Nanobody substitutions against a DUF4180 domain protein

The target is a DUF4180 domain-containing protein from Bacteroidota.

Target sequence: MEFIEHKTKNGLVVEVKTDLVLKELQDFIDILGNAYYLGANGIVVQSQDLHNDFFELKTKLAGEILQKFSNYRQKLAIIGNYDNIESKSLNDFIRESNKFGNILFVSCLEDAFVSLQ

Starting nanobody, numbered sequentially along the chain: QVQLVESGGGLVQAGGSLRLSCAASRRTSELSTEAWFRQAPGKEREFVAKIRNILNTATYGDSVKGRFTISRDKGKNTVYLQMDSLKPEDTAVYYCAATKERGNETLAEAYDYWGQGTQVTVSS

The two are predicted to dock like this:
């Protein structure tokens, strides 16, 4: 797991580069710890690096991760394509999270920098 | 346990189209990714396309981009491969595959479940 540093108008944003699947709460706690050490003001991951349990709301994984990021006062941007989701509840979760949450669903890295401000 | 059954193969002239189907026997909500691979005689199995469950994002092998489309039937346990502008080089046995765990999803080793294959033959 590698952390790529990006200097932005709102401070340091770290981009997570990994060949491993992020599949449980501990993986995100580890990311939060590394981001804190680096002094990050935002964290970016690729949706392709997230296990589908994150997007299956009945697992409660997304809710637990949202709570941890809120407790750490840290934001996460997840880069992906969200145009083809059939689940109404997941679409609603993404929409609400983008308005008021610490987890932001964006289409590209440039949008992540804008949304993490 | 998941059984995958391919259908829709056959003989078609170059420039023609075929639509392959992959039906899963039980639950598809536990499957992370479903894919198509193909194998021509004397060649190694080649990645064709994959579709990620829930997000429904598709990825294609370079040799089929722009000609093939993978899709999922809404509310059904079926994945489709629409093959347009077929070439003799597309002649192969096409395999449906699925995995519960995400890994390197373009490599055959990442897939836990395999269909029996369906023959596609493209004549010149």
């Amino acid at each position: 797991m590698e952390f790529i540093e990006h200097k932005t108008k709102n401070g340091l944003v770290v981009e997570v580069k990994t060949d491993l699947v992020l599949k449980e709460l501990q993986d995100f706690i580890d990311i939060l710890g590394n981001a804190y050490y680096l002094g990050a003001n935002g964290i970016v991951v690729q949706s392709q690096d997230l296990h589908n349990d994150f997007f299956e709301l009945k697992t409660k994984l997304a809710g637990e991760i949202l709570q941890k990021f809120s407790n750490y006062r840290q934001k996460l941007a997840i880069i992906g394509n969200y145009d083809n989701i059939e689940s109404k509840s997941l679409n609603d979760f993404i929409r609400e999270s983008n308005k008021f949450g610490n987890i932001l669903f964006v289409s590209c890295l440039e949008d992540a920098f804008v949304s993490l401000q | 346990q998941v059984q995958l059954v391919e259908s829709g193969g056959g003989l078609v002239q170059a420039g023609g189209s075929l639509r392959l189907s992959c039906a899963a026997s039980r639950r598809t909500s536990e499957l992370s990714t479903e894919a198509w691979f193909r194998q021509a005689p004397g060649k190694e199995r080649e990645f064709v396309a994959k579709i990620r469950n829930i997000l429904n994002t598709a990825t294609y092998g370079d040799s089929v981009k722009g000609r093939f489309t993978i899709s999922r039937d809404k509310g059904k346990n079926t994945v489709y491969l629409q093959m347009d502008s077929l070439k003799p080089e597309d002649t192969a046995v096409y395999y449906c595959a699925a995995t519960k765990e995400r890994g390197n999803e373009t490599l055959a080793e990442a897939y836990d479940y395999w269909g029996q294959g369906t023959q596609v033959t493209v004549s010149s």

All structures and outcomes here are computed, not measured, and real binding may differ.

True or false: relative to the starting design, R52W+N53V+E105R is predicted to favor binding.

Result: False; it is predicted to disfavor binding. In CDR2, binder Arg52 hydrogen-bonds to target Asn52 and the backbone of target Ser47 and Leu50. Tryptophan keeps the Asn52 bond but trades the backbone bonds for packing, while binder Val53 loses a backbone bond to target Asn52. A new salt bridge from CDR3 Arg105 to target Asp49 apparently cannot compensate.

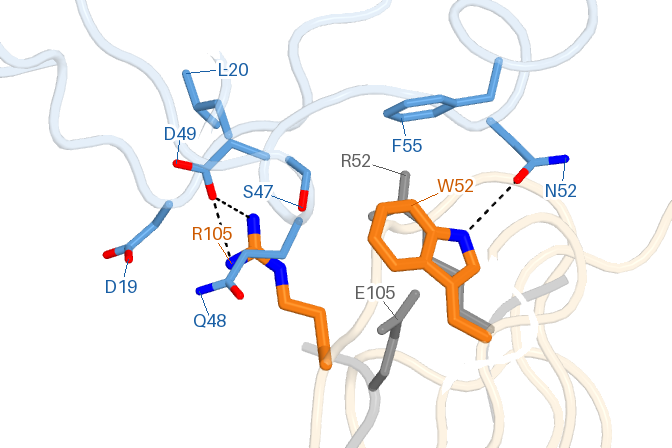
R52W and E105R near target Ser47, Asp49 and Asn52, with old side chains gray, new ones orange and target residues blue. Throughout, dashed lines are the polar contacts of just the one model drawn; the description keeps to bonds found in a majority of the models.

Is the L31N+R52Y variant predicted to bind less well than the current lead, still the starting design?

Result: Yes, far less well. No reliable bound structure emerges. Leu31 in CDR1 only grazes target Asn52, so the likelier cause is losing binder Arg52, whose guanidinium group suits backbone carbonyls better than tyrosine's lone hydroxyl does.

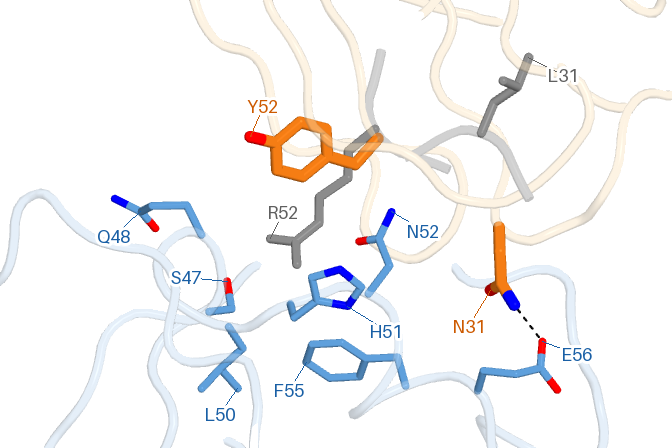
R52Y and L31N near target Ser47, Leu50 and Asn52.

What happens to predicted binding in the R52H+E101T variant?

Result: It likely drops sharply. The nanobody's placement becomes uncertain. CDR3 Glu101 makes only marginal contact with target Lys23 and His51, so suspicion falls on histidine, probably too short to reproduce the bonds of binder Arg52.

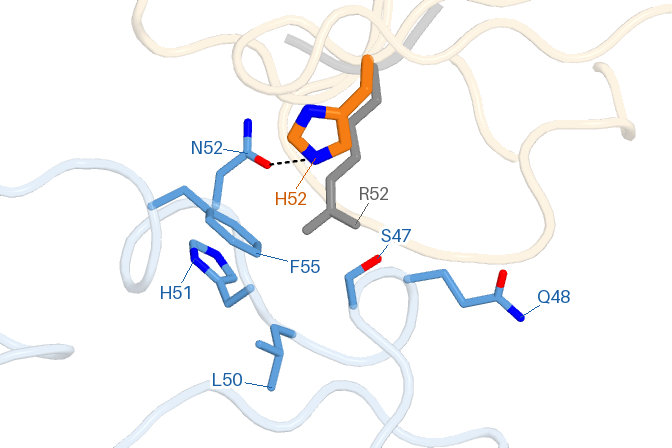
R52H beside target Ser47, Leu50 and Asn52.

What would you expect R52T+N53Q+T57Y to do to binding strength, if anything?

Result: It is expected to weaken binding greatly. These CDR2 substitutions replace two hydrogen-bonding partners of target Asn52 and put a bulky ring where binder Thr57 rests against target Asn81. Without a dependable complex, their effects cannot be traced.

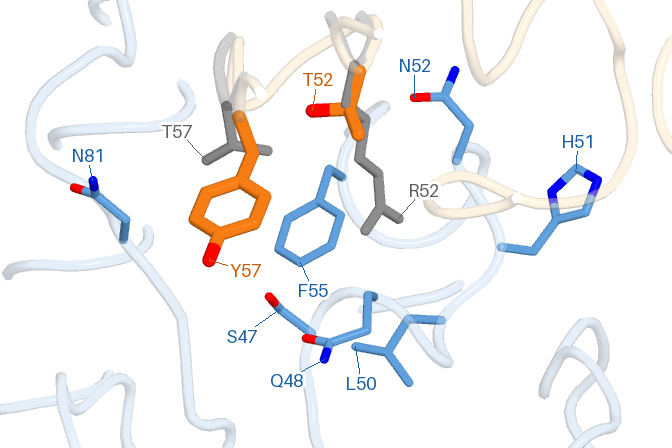
R52T and T57Y with target Leu50, Asn52 and Asn81.

Does modelled binding get worse or better with L31V+I54T+N56G?

Result: Much worse, most likely. Binder Arg52 remains, yet no convincing complex forms. In the current lead, binder Ile54 lies against target Asn52, Phe55 and Glu56, and binder Asn56 bonds to the backbone of target Asn84. Threonine offers less nonpolar surface and glycine has no side chain, so both CDR2 holds may loosen.

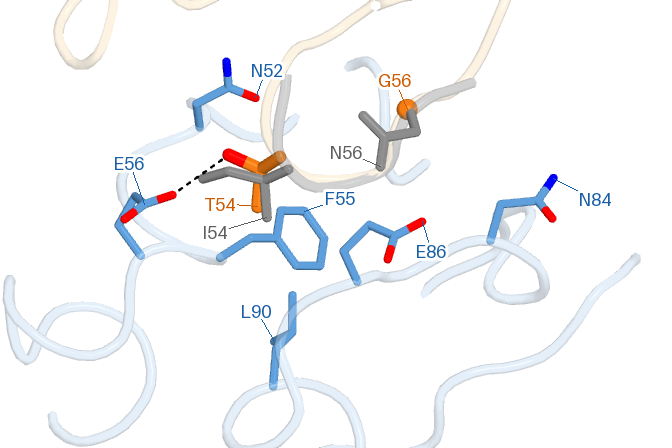
I54T and N56G with target Phe55, Glu56 and Asn84.

Describe briefly the predicted binding consequence of N53V+I54G+R102K.

Result: Steep decline. The bound arrangement is unresolved. Glycine removes the hydrophobic side chain of binder Ile54 and may make CDR2 floppier. That seems more drastic than lysine replacing CDR3 Arg102 against target Val21, though neither is separated from N53V.

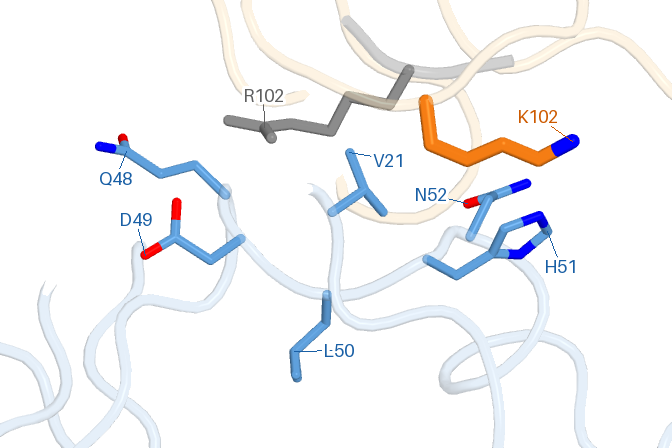
R102K near target Val21, Gln48 and His51.

True or false: relative to the current lead, S32A+R52Q+N53V is predicted to favor binding.

Result: False; weaker binding is predicted. CDR1 Ala32 touches target Asn52 but lacks the backbone bond seen with serine, and binder Gln52 and Val53 make no lasting contact. Glutamine can donate hydrogen bonds, but seems to lack the necessary reach or charge.

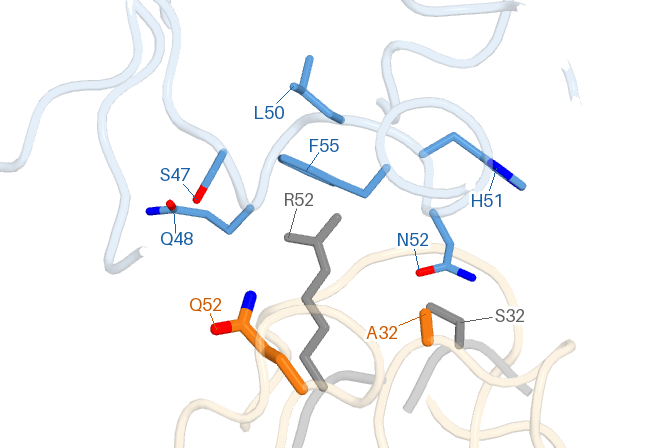
R52Q and S32A near target Ser47, Leu50 and Asn52.

Is the R52S+I54Q variant expected to bind less well than the current lead?

Result: Yes, much less well. It finds no trustworthy position on the target. Serine is probably too short to reach the target backbone, while glutamine puts a polar amide where binder Ile54 meets the ring of target Phe55.

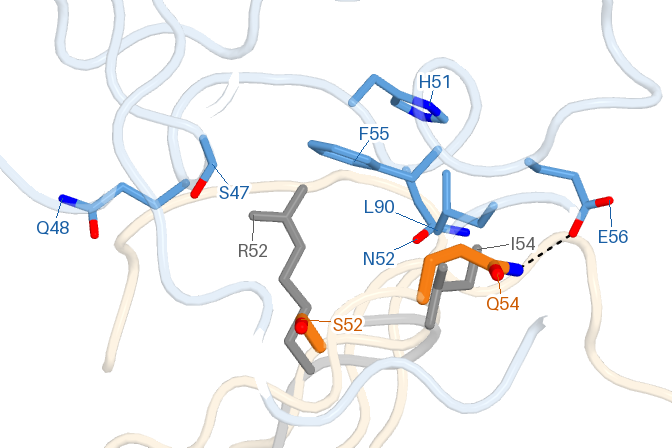
I54Q and R52S with target Ser47, Asn52 and Phe55.

What happens to modelled binding in the E30D+G103S variant?

Result: It likely goes up, and this variant becomes the current lead. CDR3 Gly103 has no stable contact, whereas serine hydrogen-bonds to the backbone of target Gln48. CDR1 position 30 stays unengaged with either acid, so the new bond is the plausible, though unisolated, explanation.

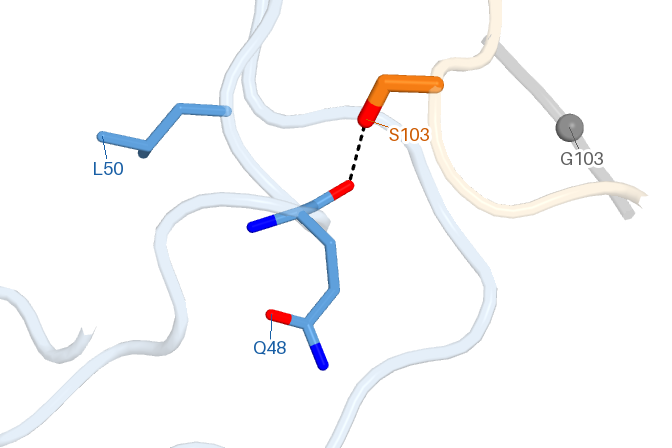
G103S near target Gln48 and Leu50, with the old binder laid onto the new pose.

What would you expect T33A+T57S+R102T to do to binding strength?

Result: Much weaker binding is predicted. Binder Arg102 in the current lead touches target Val21 and bonds to the backbone of target Asp19. Here the nanobody shifts, and its Thr102 meets target Asn84 instead. Binder Ser57 loses target Asn81, other CDR2 contacts slip, and CDR1 position 33 remains uninvolved.

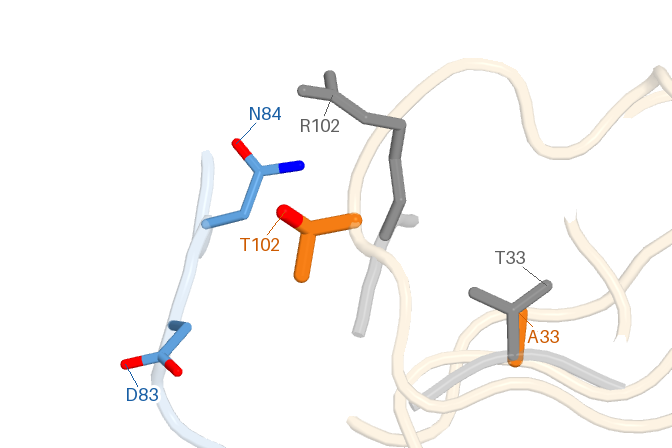
R102T and T33A with target Asp83 and Asn84, the old binder superimposed on the new pose.

Does predicted binding get worse or better with R102T+A110E?

Result: Far worse, most likely. Binder Thr102 touches target Val21 and His51 but loses the bond to target Asp19, and CDR3 position 110 has no steady partner before or after. The nanobody moves, and its Arg52 switches from the backbone of target Ser47 to that of Gln48. Shortening a CDR3 side chain may thus unsettle CDR2.

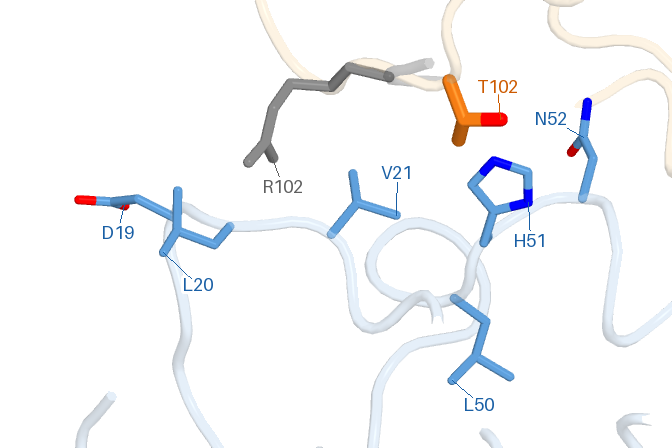
R102T near target Asp19, Val21 and His51.

Sum up the predicted binding consequence of R52W+R102Y+L107I.

Result: Large decline. No credible complex shows what the new rings do. Both binder arginines had bonded to target backbone, whereas CDR3 Leu107 had no regular contact. Earlier variants make the loss of Arg52 a leading suspect.

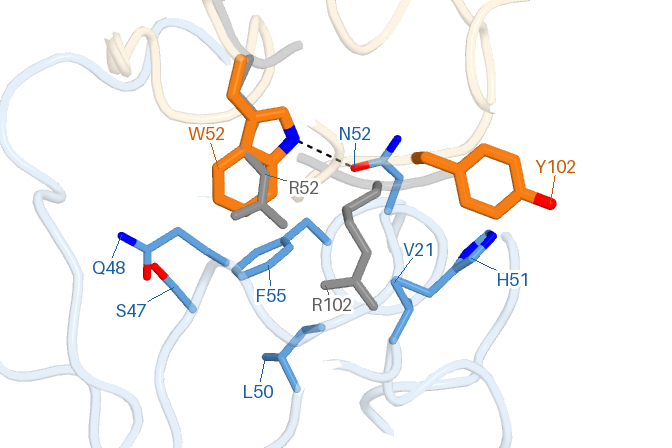
R52W and R102Y with target Val21, Ser47 and Asn52.

True or false: relative to the current lead, E34M+R102T is expected to favor binding.

Result: False; it is expected to disfavor binding. CDR1 position 34 stays disengaged. Binder Thr102 keeps target Val21 and adds target His51 and a bond to the Asn52 backbone, but gives up Asp19. Binder Arg52 again swaps target Ser47 for Gln48, and binder Ile54 loses target Glu56. New bonds apparently do not repay the disturbance.

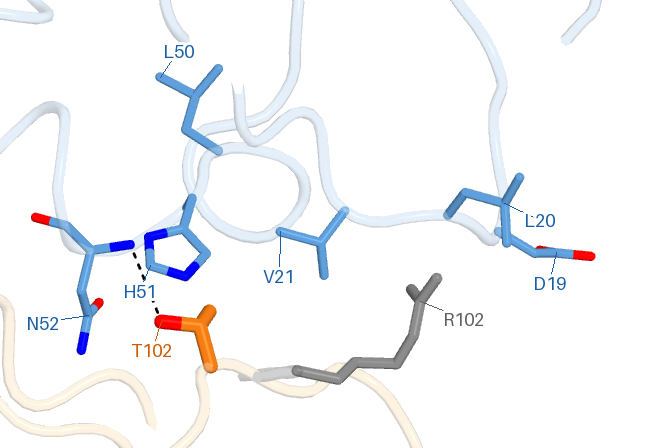
R102T beside target Val21, His51 and Asn52.

Is the N56R+K100T+E101Y variant predicted to bind less well than the current lead?

Result: Yes, far less well. In the current lead, binder Asn56 bonds to target Asn84, the backbone of binder Lys100 bonds to target His51, and binder Glu101 forms a salt bridge with target Lys23. Disturbing these polar links together may be too costly, but the new complex is too uncertain to tell.

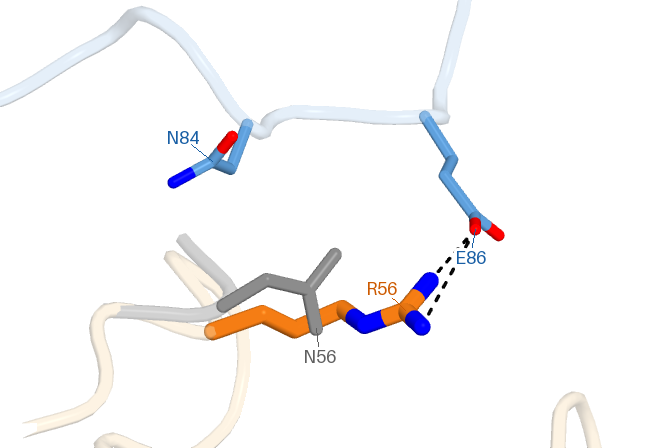
N56R near target Asn84 and Glu86.

What happens to computed binding in the S32K+L55I+E101R variant?

Result: It likely falls steeply, with no well-defined binding mode. Binder Leu55 nestles among target Phe55, Tyr82 and Ile85, where isoleucine's different branching may fit poorly. Binder Arg101 could also repel target Lys23, and binder Lys32 could crowd target Asn52.

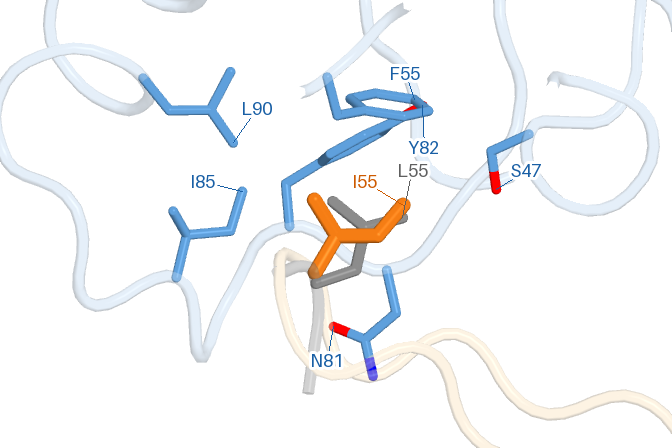
L55I among target Phe55, Tyr82 and Ile85.

What would you expect L31F+T57S+R102Y to do to binding strength?

Result: Stronger binding is predicted, making this the current lead. Binder Tyr102 gives up target Asp19 but spreads across target Val21, Gln48, His51 and Asn52 and bonds to the Gln48 backbone. A broad ring with a polar tip plausibly suits this mixed surface. Binder Phe31 and Ser57 make little or no contact. Framework Arg72 also gains a salt bridge to target Glu86, while binder Glu101 loses its own, so tyrosine cannot take sole credit.

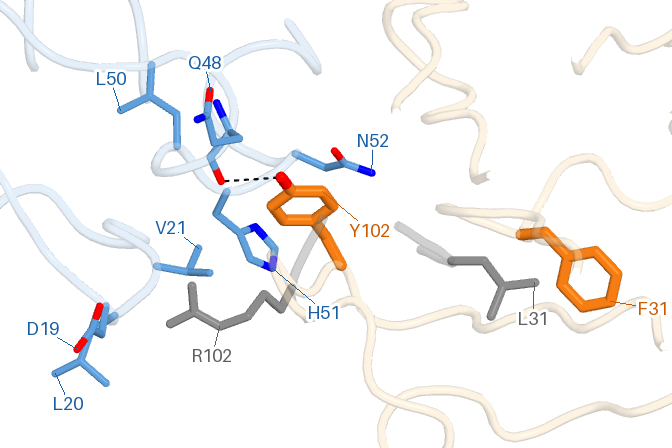
R102Y and L31F with target Val21, Gln48, His51 and Asn52.

Does modelled binding get worse or better with E105R+T106N+A110E?

Result: Better, most likely, and these substitutions are kept. None of these CDR3 positions steadily touches the target before or after. Binder Asn104 moves its packing from target Gln48 to Val21, but the contacts do not clearly explain the gain.

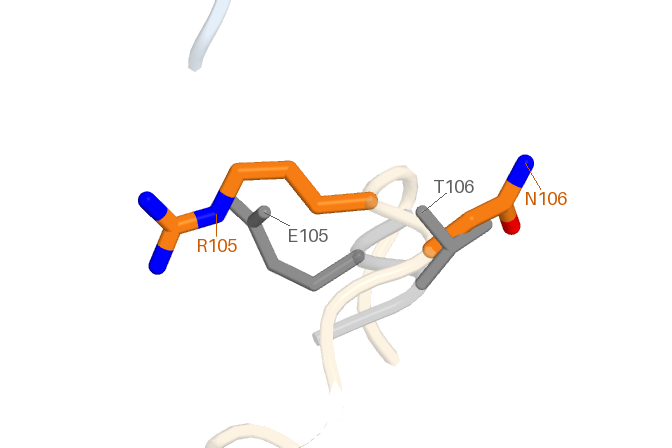
E105R and T106N, with no target residue close enough to draw.

The best design overall carries E30D+L31F+T57S+R102Y+G103S+E105R+T106N+A110E. Its interface is confidently modelled, and it is predicted to bind far better than the starting nanobody.

Final sequence: QVQLVESGGGLVQAGGSLRLSCAASRRTSDFSTEAWFRQAPGKEREFVAKIRNILNSATYGDSVKGRFTISRDKGKNTVYLQMDSLKPEDTAVYYCAATKEYSNRNLAEEYDYWGQGTQVTVSS

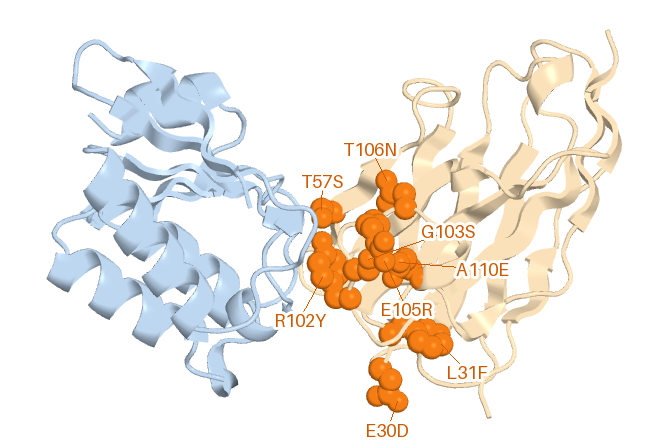
The final complex, with the target pale blue, the binder pale orange and side chains that differ from the start as orange spheres.

The predictions favor preserving the core of CDR2. Binder Arg52 supplies a long hydrogen-bond donor for target Asn52 and the backbone of target Ser47 and Leu50. Binder Ile54 and Leu55 provide aliphatic surface for target Phe55, with Leu55 also reaching target Ile85, and binder Asn56 offers a compact amide to target Asn84.

Around that core, they favor an aromatic donor, binder Tyr102, against target Val21 and Gln48, with a small polar serine next to it at 103. Binder Asn104 engages target Val21 and Asp49, and the positive framework residues Arg72 and Lys74 pair with target Glu86.

The predictions argue against replacing binder Arg52, making Ile54 smaller or polar, altering Leu55 or Asn56, or putting threonine at binder position 102. Every variant combines substitutions, so the recurring patterns at positions 52, 54 and 102 deserve more weight than any single result.